Scientist: The target is the transcriptional antiterminator Rof from Gammaproteobacteria: MTDYRPISCALYSRYEVAILHRTPLRVRWRAADGVTHVETLTPEDLVTRDGEEFLVGHNGAGESRCLRLDRVATVPADAQASPA

The starting antibody Fv, numbered sequentially along each chain, is: VH: DVQLQESGPSLVKPSQTLSLTCSVTGDSFSRRLWSWIRKFPGNRLEYMGYVLPSGNTEYNPSLKSRISITRDTSKNQYYLDLNSVTTEDTATYYCANYLGRYWGQGTLVTVSA VL: DIVLTQSPATLSVTPGNSVSLSCRASQSIGNNLHWYQQKSHESPRLLIKAASQLFSGIPSRFSGSGSGTDFTLSINSVETEDFGMYFCQQWGYKPLTFGGGTKLEIK

Colleague: Every structure and binding verdict here comes from computation rather than experiment.

Scientist: How does VH Tyr98→Leu/VH Leu99→Phe/VL Tyr93→Gln compare with the start?

Colleague: It probably underperforms, so the start remains our working design. These swaps move aromatic bulk around CDR-H3 and CDR-L3, but neither antibody docks reliably enough for contacts to explain the result.

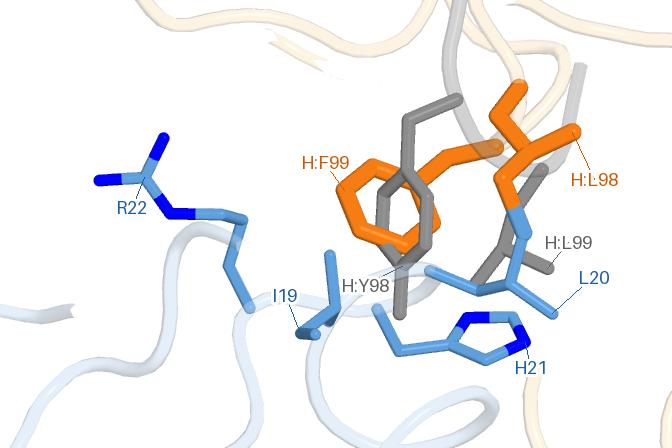
VH Tyr98→Leu/VH Leu99→Phe near Rof Ile19 to Arg22, with the old binder overlaid on the new pose, old side chains gray, new ones orange and target residues blue. The close-ups each come from a single predicted structure, whose polar contacts are dashed; a bond that most other predictions lack is treated as absent in the text.

Scientist: Does VH Ser30→Arg/VH Leu33→Met/VH Tyr98→Arg compromise binding?

Colleague: Yes, it is predicted to, and we drop it. With extra positive charge in CDR-H1 and CDR-H3, the antibody still has no dependable placement on Rof.

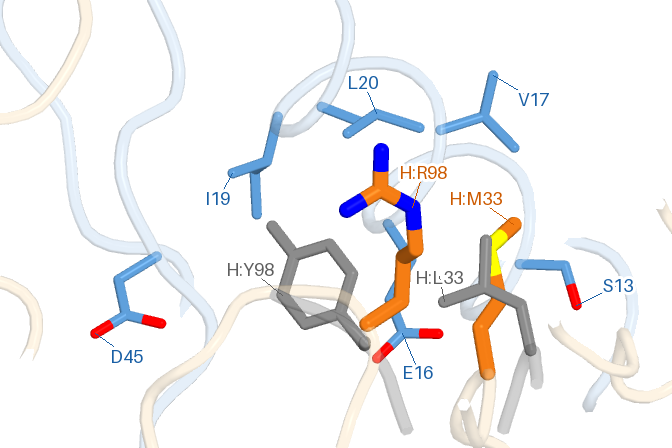
VH Tyr98→Arg/VH Leu33→Met near Rof Glu16, Val17, Leu20 and Asp45.

Scientist: True or false: VH Leu99→Ile/VL Asn32→Phe/VL Gly92→Asp binds less tightly than the working design.

Colleague: True, as modelled, so the start stays. The mutant reshapes a CDR-H3 hydrophobe and gives VL a ring and an acid, but its docking is too uncertain to interpret.

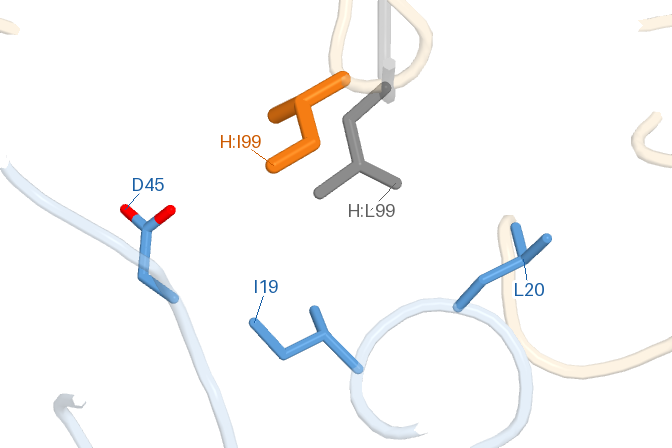
VH Leu99→Ile near Rof Ile19, Leu20 and Asp45.

Scientist: Where does VH Pro53→Arg/VL Asn31→Asp stand?

Colleague: Behind the working design in predicted binding, so it is set aside. CDR-H2 gains a positive charge and CDR-L1 a negative one, with no trustworthy contacts to explain the decline.

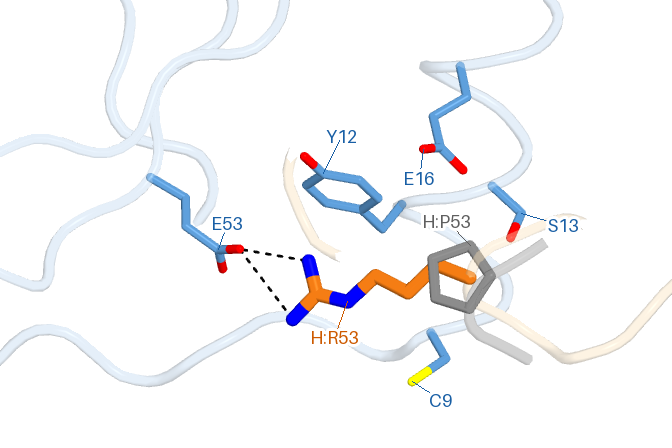
VH Pro53→Arg near Rof Cys9, Tyr12 and Glu53, with the old binder overlaid on the new pose.

Scientist: How would you characterise the impact of VH Ser54→Asp/VL Trp91→Asn on the bound state?

Colleague: It is predicted to be stabilised, and this mutant becomes the working design. A credible pose emerges, in which VL Asn91 of CDR-L3 hydrogen-bonds to the backbone of Rof Leu20 and rests against Rof Leu20 and Arg22. VH Asp54 makes no consistent contact. A compact amide may suit that exposed backbone better than a bulky indole, though the swaps share the credit.

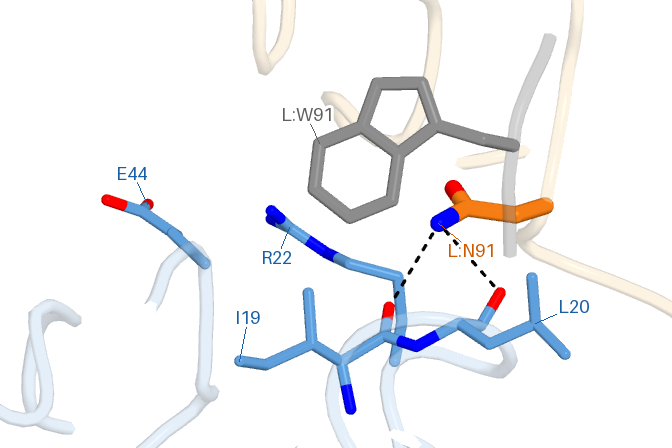
VL Trp91→Asn near Rof Ile19, Leu20, Arg22 and Glu44.

Scientist: Evaluate VH Ser30→Gln/VH Leu52→Pro/VL Asn91→Gly against that design.

Colleague: It probably underperforms by a wide margin, and we discard it. The docking becomes uncertain again. VH Ser30 has no lasting contact to lose, but VH Leu52 lies against Rof Ser13 and Val17, and proline could distort its loop. Glycine also removes the VL amide that bonds to Rof Leu20.

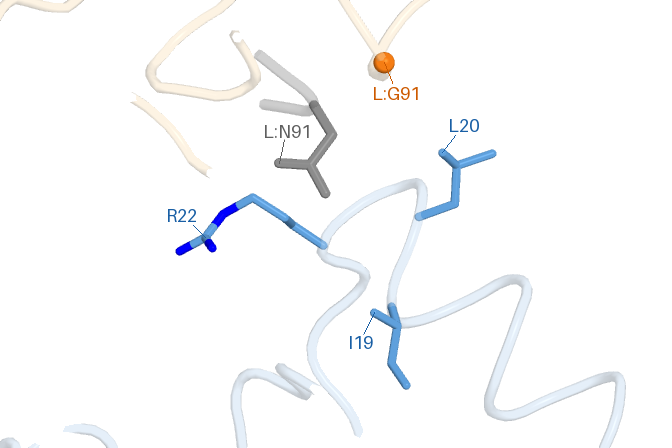
VL Asn91→Gly near Rof Ile19, Leu20 and Arg22.

Scientist: Does VH Leu33→Ala/VH Pro53→Arg/VL Lys94→Phe compromise binding?

Colleague: No, it is a large predicted improvement, and all three swaps carry forward. Where VH Pro53 only grazes Rof Ser13, arginine lies along Rof Cys9 and Tyr12, forms a salt bridge with Rof Glu53, and hydrogen-bonds through its backbone to Rof Ser13 and Glu16. VH Ala33 keeps the backbone bond to Rof Glu16 but sheds leucine's packing on Rof Glu16 and Val17. VL Phe94 gives up lysine's contact with Rof His21.

The pose shifts, bringing VH Leu52 against Rof Glu16 and VH Asp54 to Rof Cys9 and Ser13, while VH Arg31 leaves Rof Ile7 and Tyr12, and VH Tyr50 leaves Rof Val17. The same arginine appears in an earlier losing mutant, so its value probably depends on its surroundings.

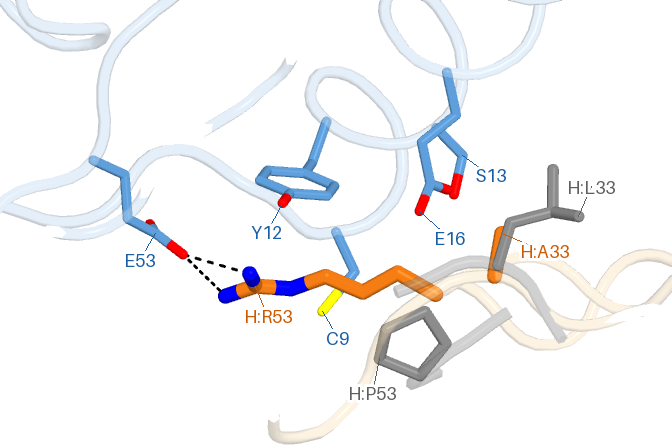
VH Pro53→Arg/VH Leu33→Ala near Rof Cys9, Tyr12, Glu16 and Glu53, with the old binder overlaid on the new pose.

Scientist: True or false: VH Arg32→Ser/VH Ala33→Leu binds less tightly than the working design.

Colleague: True, much less tightly by prediction, so neither swap stays. VH Arg32 hydrogen-bonds to Rof Tyr12 and the backbone of Rof Leu46, a reach serine seems too short for. The restored leucine packs against Rof Glu16, but the pose moves: VH Tyr98 loses Rof Glu16, and VH Leu99 trades Rof Leu20 for Asp45.

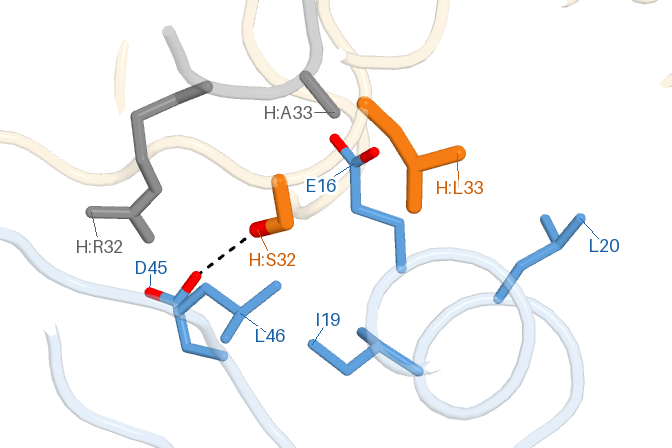
VH Arg32→Ser/VH Ala33→Leu near Rof Glu16, Asp45 and Leu46, with the old binder overlaid on the new pose.

Scientist: Where does VH Tyr50→Leu/VH Arg53→Tyr/VH Arg101→Asn stand?

Colleague: Far behind in predicted binding, so the working design holds. The mutant has no reliable placement. It removes the ring against Rof Leu20 and the arginines paired with Rof Glu53 and Asp45. Losing those complementary charges plausibly matters, though no swap is tested alone.

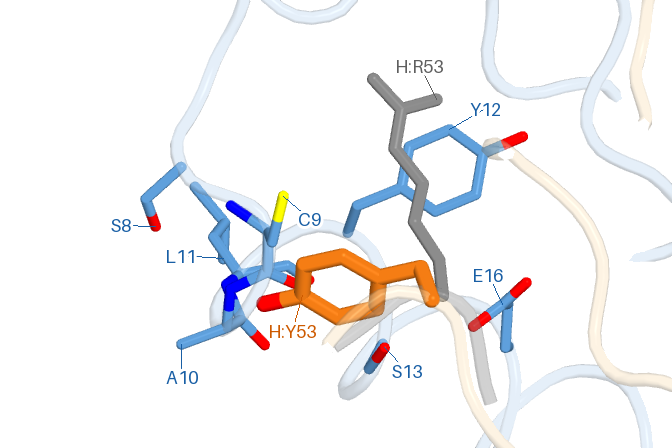
VH Arg53→Tyr near Rof Cys9, Tyr12 and Ser13, with the mutant overlaid on the earlier pose.

Scientist: What does VH Ala33→Tyr/VL Asn91→Tyr do to the bound state?

Colleague: It is strongly destabilised in the model, and we keep neither swap. No clear pose survives. VH Ala33 sits close to Rof Glu16, and VL Asn91 hydrogen-bonds with Rof Leu20 and His21, so large rings may crowd these close polar contacts.

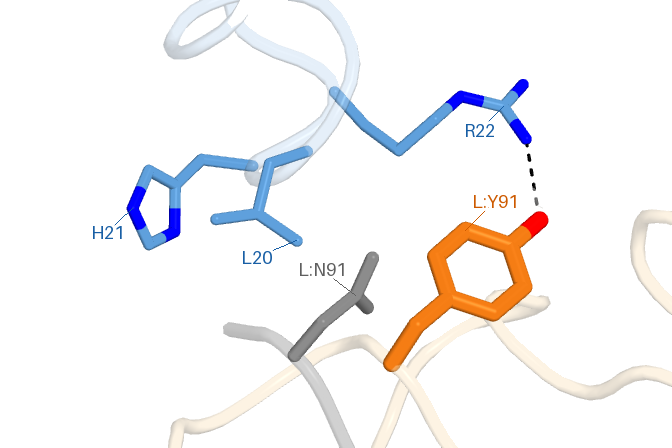
VL Asn91→Tyr near Rof Leu20, His21 and Arg22.

Scientist: Evaluate VH Leu52→Met/VL Asn32→Glu.

Colleague: It probably falls far short of the working design and is dropped. Branched VH Leu52 may fit against Rof Ser13 and Glu16 better than flexible methionine. VL Asn32 only brushes Rof His21 and Arg22. Glutamate could in principle pair with that arginine, but there is no dependable pose to show it.

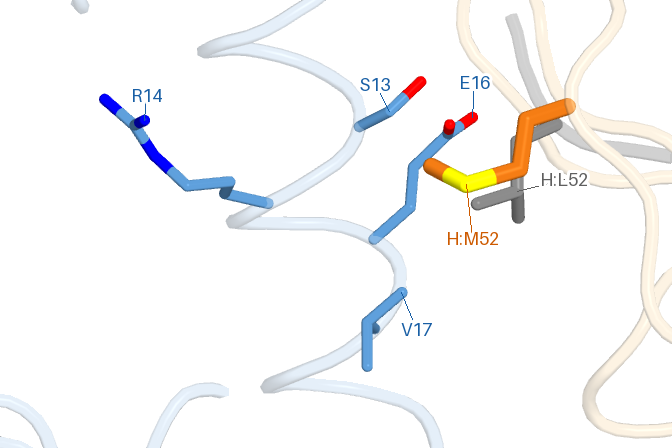
VH Leu52→Met near Rof Ser13, Glu16 and Val17, with the mutant overlaid on the earlier pose.

Scientist: Does VH Leu99→His/VL Asn32→Ile compromise binding?

Colleague: Yes, severely in the prediction, so we discard it. VH Leu99 covers Rof Ile19 and Leu20, a greasy patch that probably suits polar histidine poorly. Isoleucine meanwhile removes an amide near Rof His21 and Arg22. With the docking unresolved, either could be responsible.

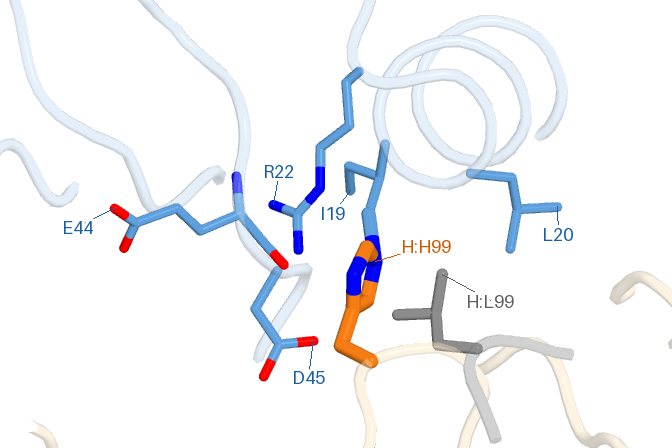
VH Leu99→His near Rof Ile19, Leu20 and Asp45.

Scientist: True or false: VH Leu52→Tyr/VH Arg53→Tyr binds less tightly than the working design.

Colleague: True, the expected loss is large, and neither swap is kept. The mutant finds no convincing pose. Adjacent rings may fit poorly where CDR-H2 meets the Rof helix at Cys9 to Glu16, and tyrosine cannot replace the salt bridge to Rof Glu53.

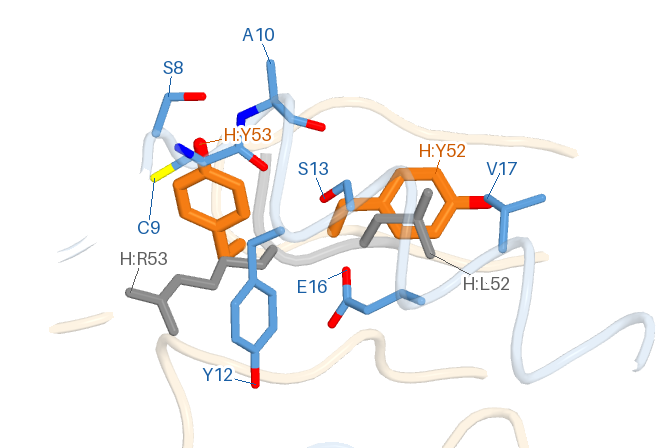
VH Leu52→Tyr/VH Arg53→Tyr near Rof Cys9, Tyr12, Ser13 and Glu16, with the mutant overlaid on the earlier pose.

Scientist: Where does VH Arg32→Lys/VL Tyr93→Gly stand?

Colleague: Ahead in predicted binding, making it the new working design. Lysine preserves arginine's hydrogen bonds to Rof Tyr12 and the Rof Leu46 backbone. Neither residue at VL 93 steadily touches the target, and VL Asn91 loses its backbone bond to Rof His21, so the contacts don't explain the gain.

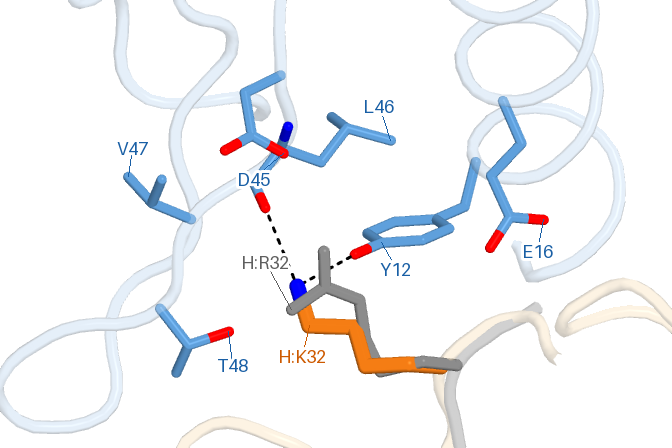
VH Arg32→Lys near Rof Tyr12, Glu16 and Leu46.

Scientist: How does VH Ser28→Ala/VH Lys32→Ser/VL Asn32→Asp affect the bound state?

Colleague: It is predicted to be greatly destabilised, so the working design stays. VH 28 skims Rof Thr48 either way. VL Asp32 gains a salt bridge with Rof Arg22, while VH Ala33 and VH Leu52 pick up Rof Glu16 and Val17, respectively. However, VH Ser32 loses the bonds to Rof Tyr12 and Leu46, and VH Tyr98 loses its bond to Rof Glu16. Both mutants with VH Ser32 fare badly, suggesting that a long, positive side chain matters there.

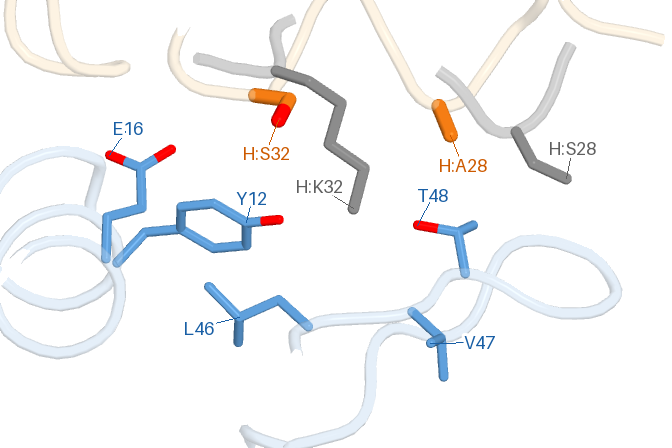
VH Lys32→Ser/VH Ser28→Ala near Rof Tyr12, Leu46 and Thr48.

Scientist: Evaluate VH Ser28→Arg/VH Asp54→Trp/VL Asn91→Tyr.

Colleague: It probably underperforms heavily, and we drop it. Its placement is uncertain. In the working design, VH Asp54 nestles against Rof Cys9 and hydrogen-bonds to Rof Ser13, where tryptophan may be too large. Tyrosine again removes the VL amide bonded to Rof Leu20, and the arginine's part is unclear.

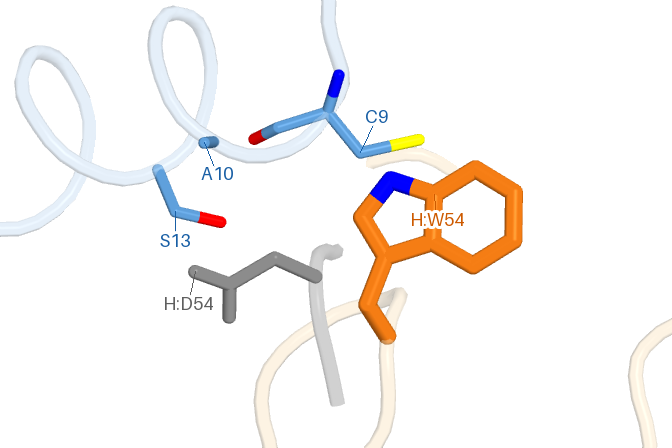
VH Asp54→Trp near Rof Cys9, Ala10 and Ser13, with the mutant overlaid on the earlier pose.

Scientist: Does VH Tyr98→Ile/VL Asn31→Asp/VL Gly92→Tyr compromise binding?

Colleague: No, it is a predicted improvement, and all three swaps are kept. VL Asp31 turns a hydrogen bond with Rof Arg22 into a salt bridge, and VL Tyr92 adds a backbone bond to Rof His21. VH Ile98 stays against Rof Leu20 but gives up Rof Glu16, which VH Ala33 now engages, and VH Leu52 gains Rof Val17. VH Arg101 and VL Asn91 lose their bonds to the backbones of Rof Glu44 and Leu20, respectively. The new charge pair may help offset those losses, though VL Asp31 also appears in an early losing mutant and may need an established pose.

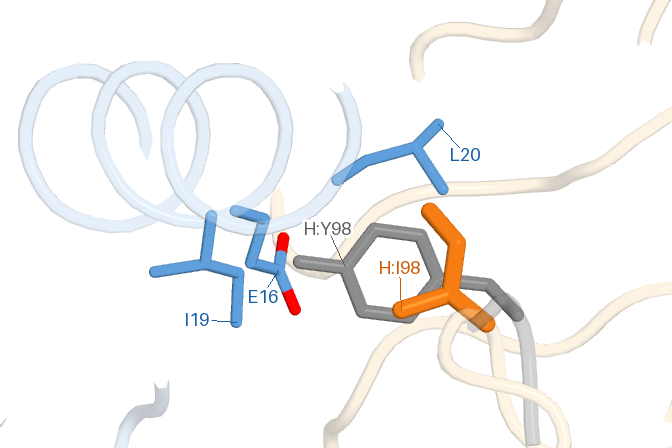
VH Tyr98→Ile near Rof Glu16, Ile19 and Leu20.

Scientist: Which design is best overall?

Colleague: That last mutant, confidently placed and predicted to bind far better than the start: VH: DVQLQESGPSLVKPSQTLSLTCSVTGDSFSRKAWSWIRKFPGNRLEYMGYVLRDGNTEYNPSLKSRISITRDTSKNQYYLDLNSVTTEDTATYYCANILGRYWGQGTLVTVSA VL: DIVLTQSPATLSVTPGNSVSLSCRASQSIGDNLHWYQQKSHESPRLLIKAASQLFSGIPSRFSGSGSGTDFTLSINSVETEDFGMYFCQQNYGFPLTFGGGTKLEIK

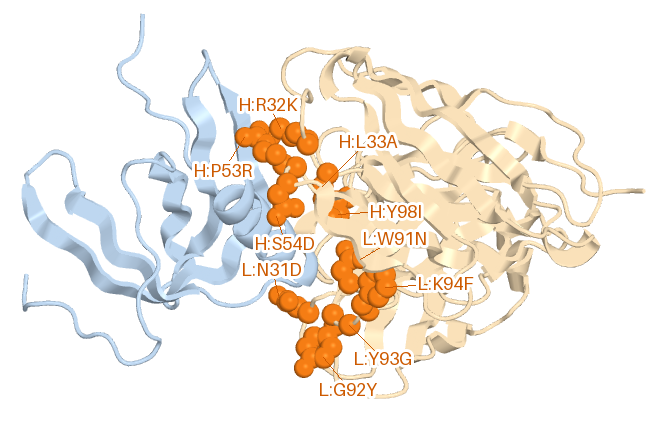
The whole final complex, with Rof pale blue, the antibody pale orange and side chains that differ from the start as orange spheres.

Scientist: What does Rof want from a binder?

Colleague: The predictions favor a close fit along its helix, with VH Leu52 against Rof Ser13, Glu16 and Val17, compact VH Asp54 bonding to Rof Ser13, and small VH Ala33 beside Rof Glu16. They favor hydrophobic cover for Rof Leu20, supplied by VH Tyr50, VH Ile98, VH Leu99 and VL Leu96.

Around that patch they favor matched charges: VH Arg53 with Rof Glu53, VH Arg101 with Rof Asp45, and VL Asp31 with Rof Arg22. Lysine or arginine at VH 32 reaches Rof Tyr12 and Leu46, while VL Asn32 and the backbones of VL Asn91 and Tyr92 provide hydrogen bonds around Rof His21.

They disfavor mutants with serine at VH 32, aromatic bulk at VH 33, VH 52 to 54 or VL 91, or histidine at VH 99. Since every mutant combines swaps, each of these preferences remains an inference.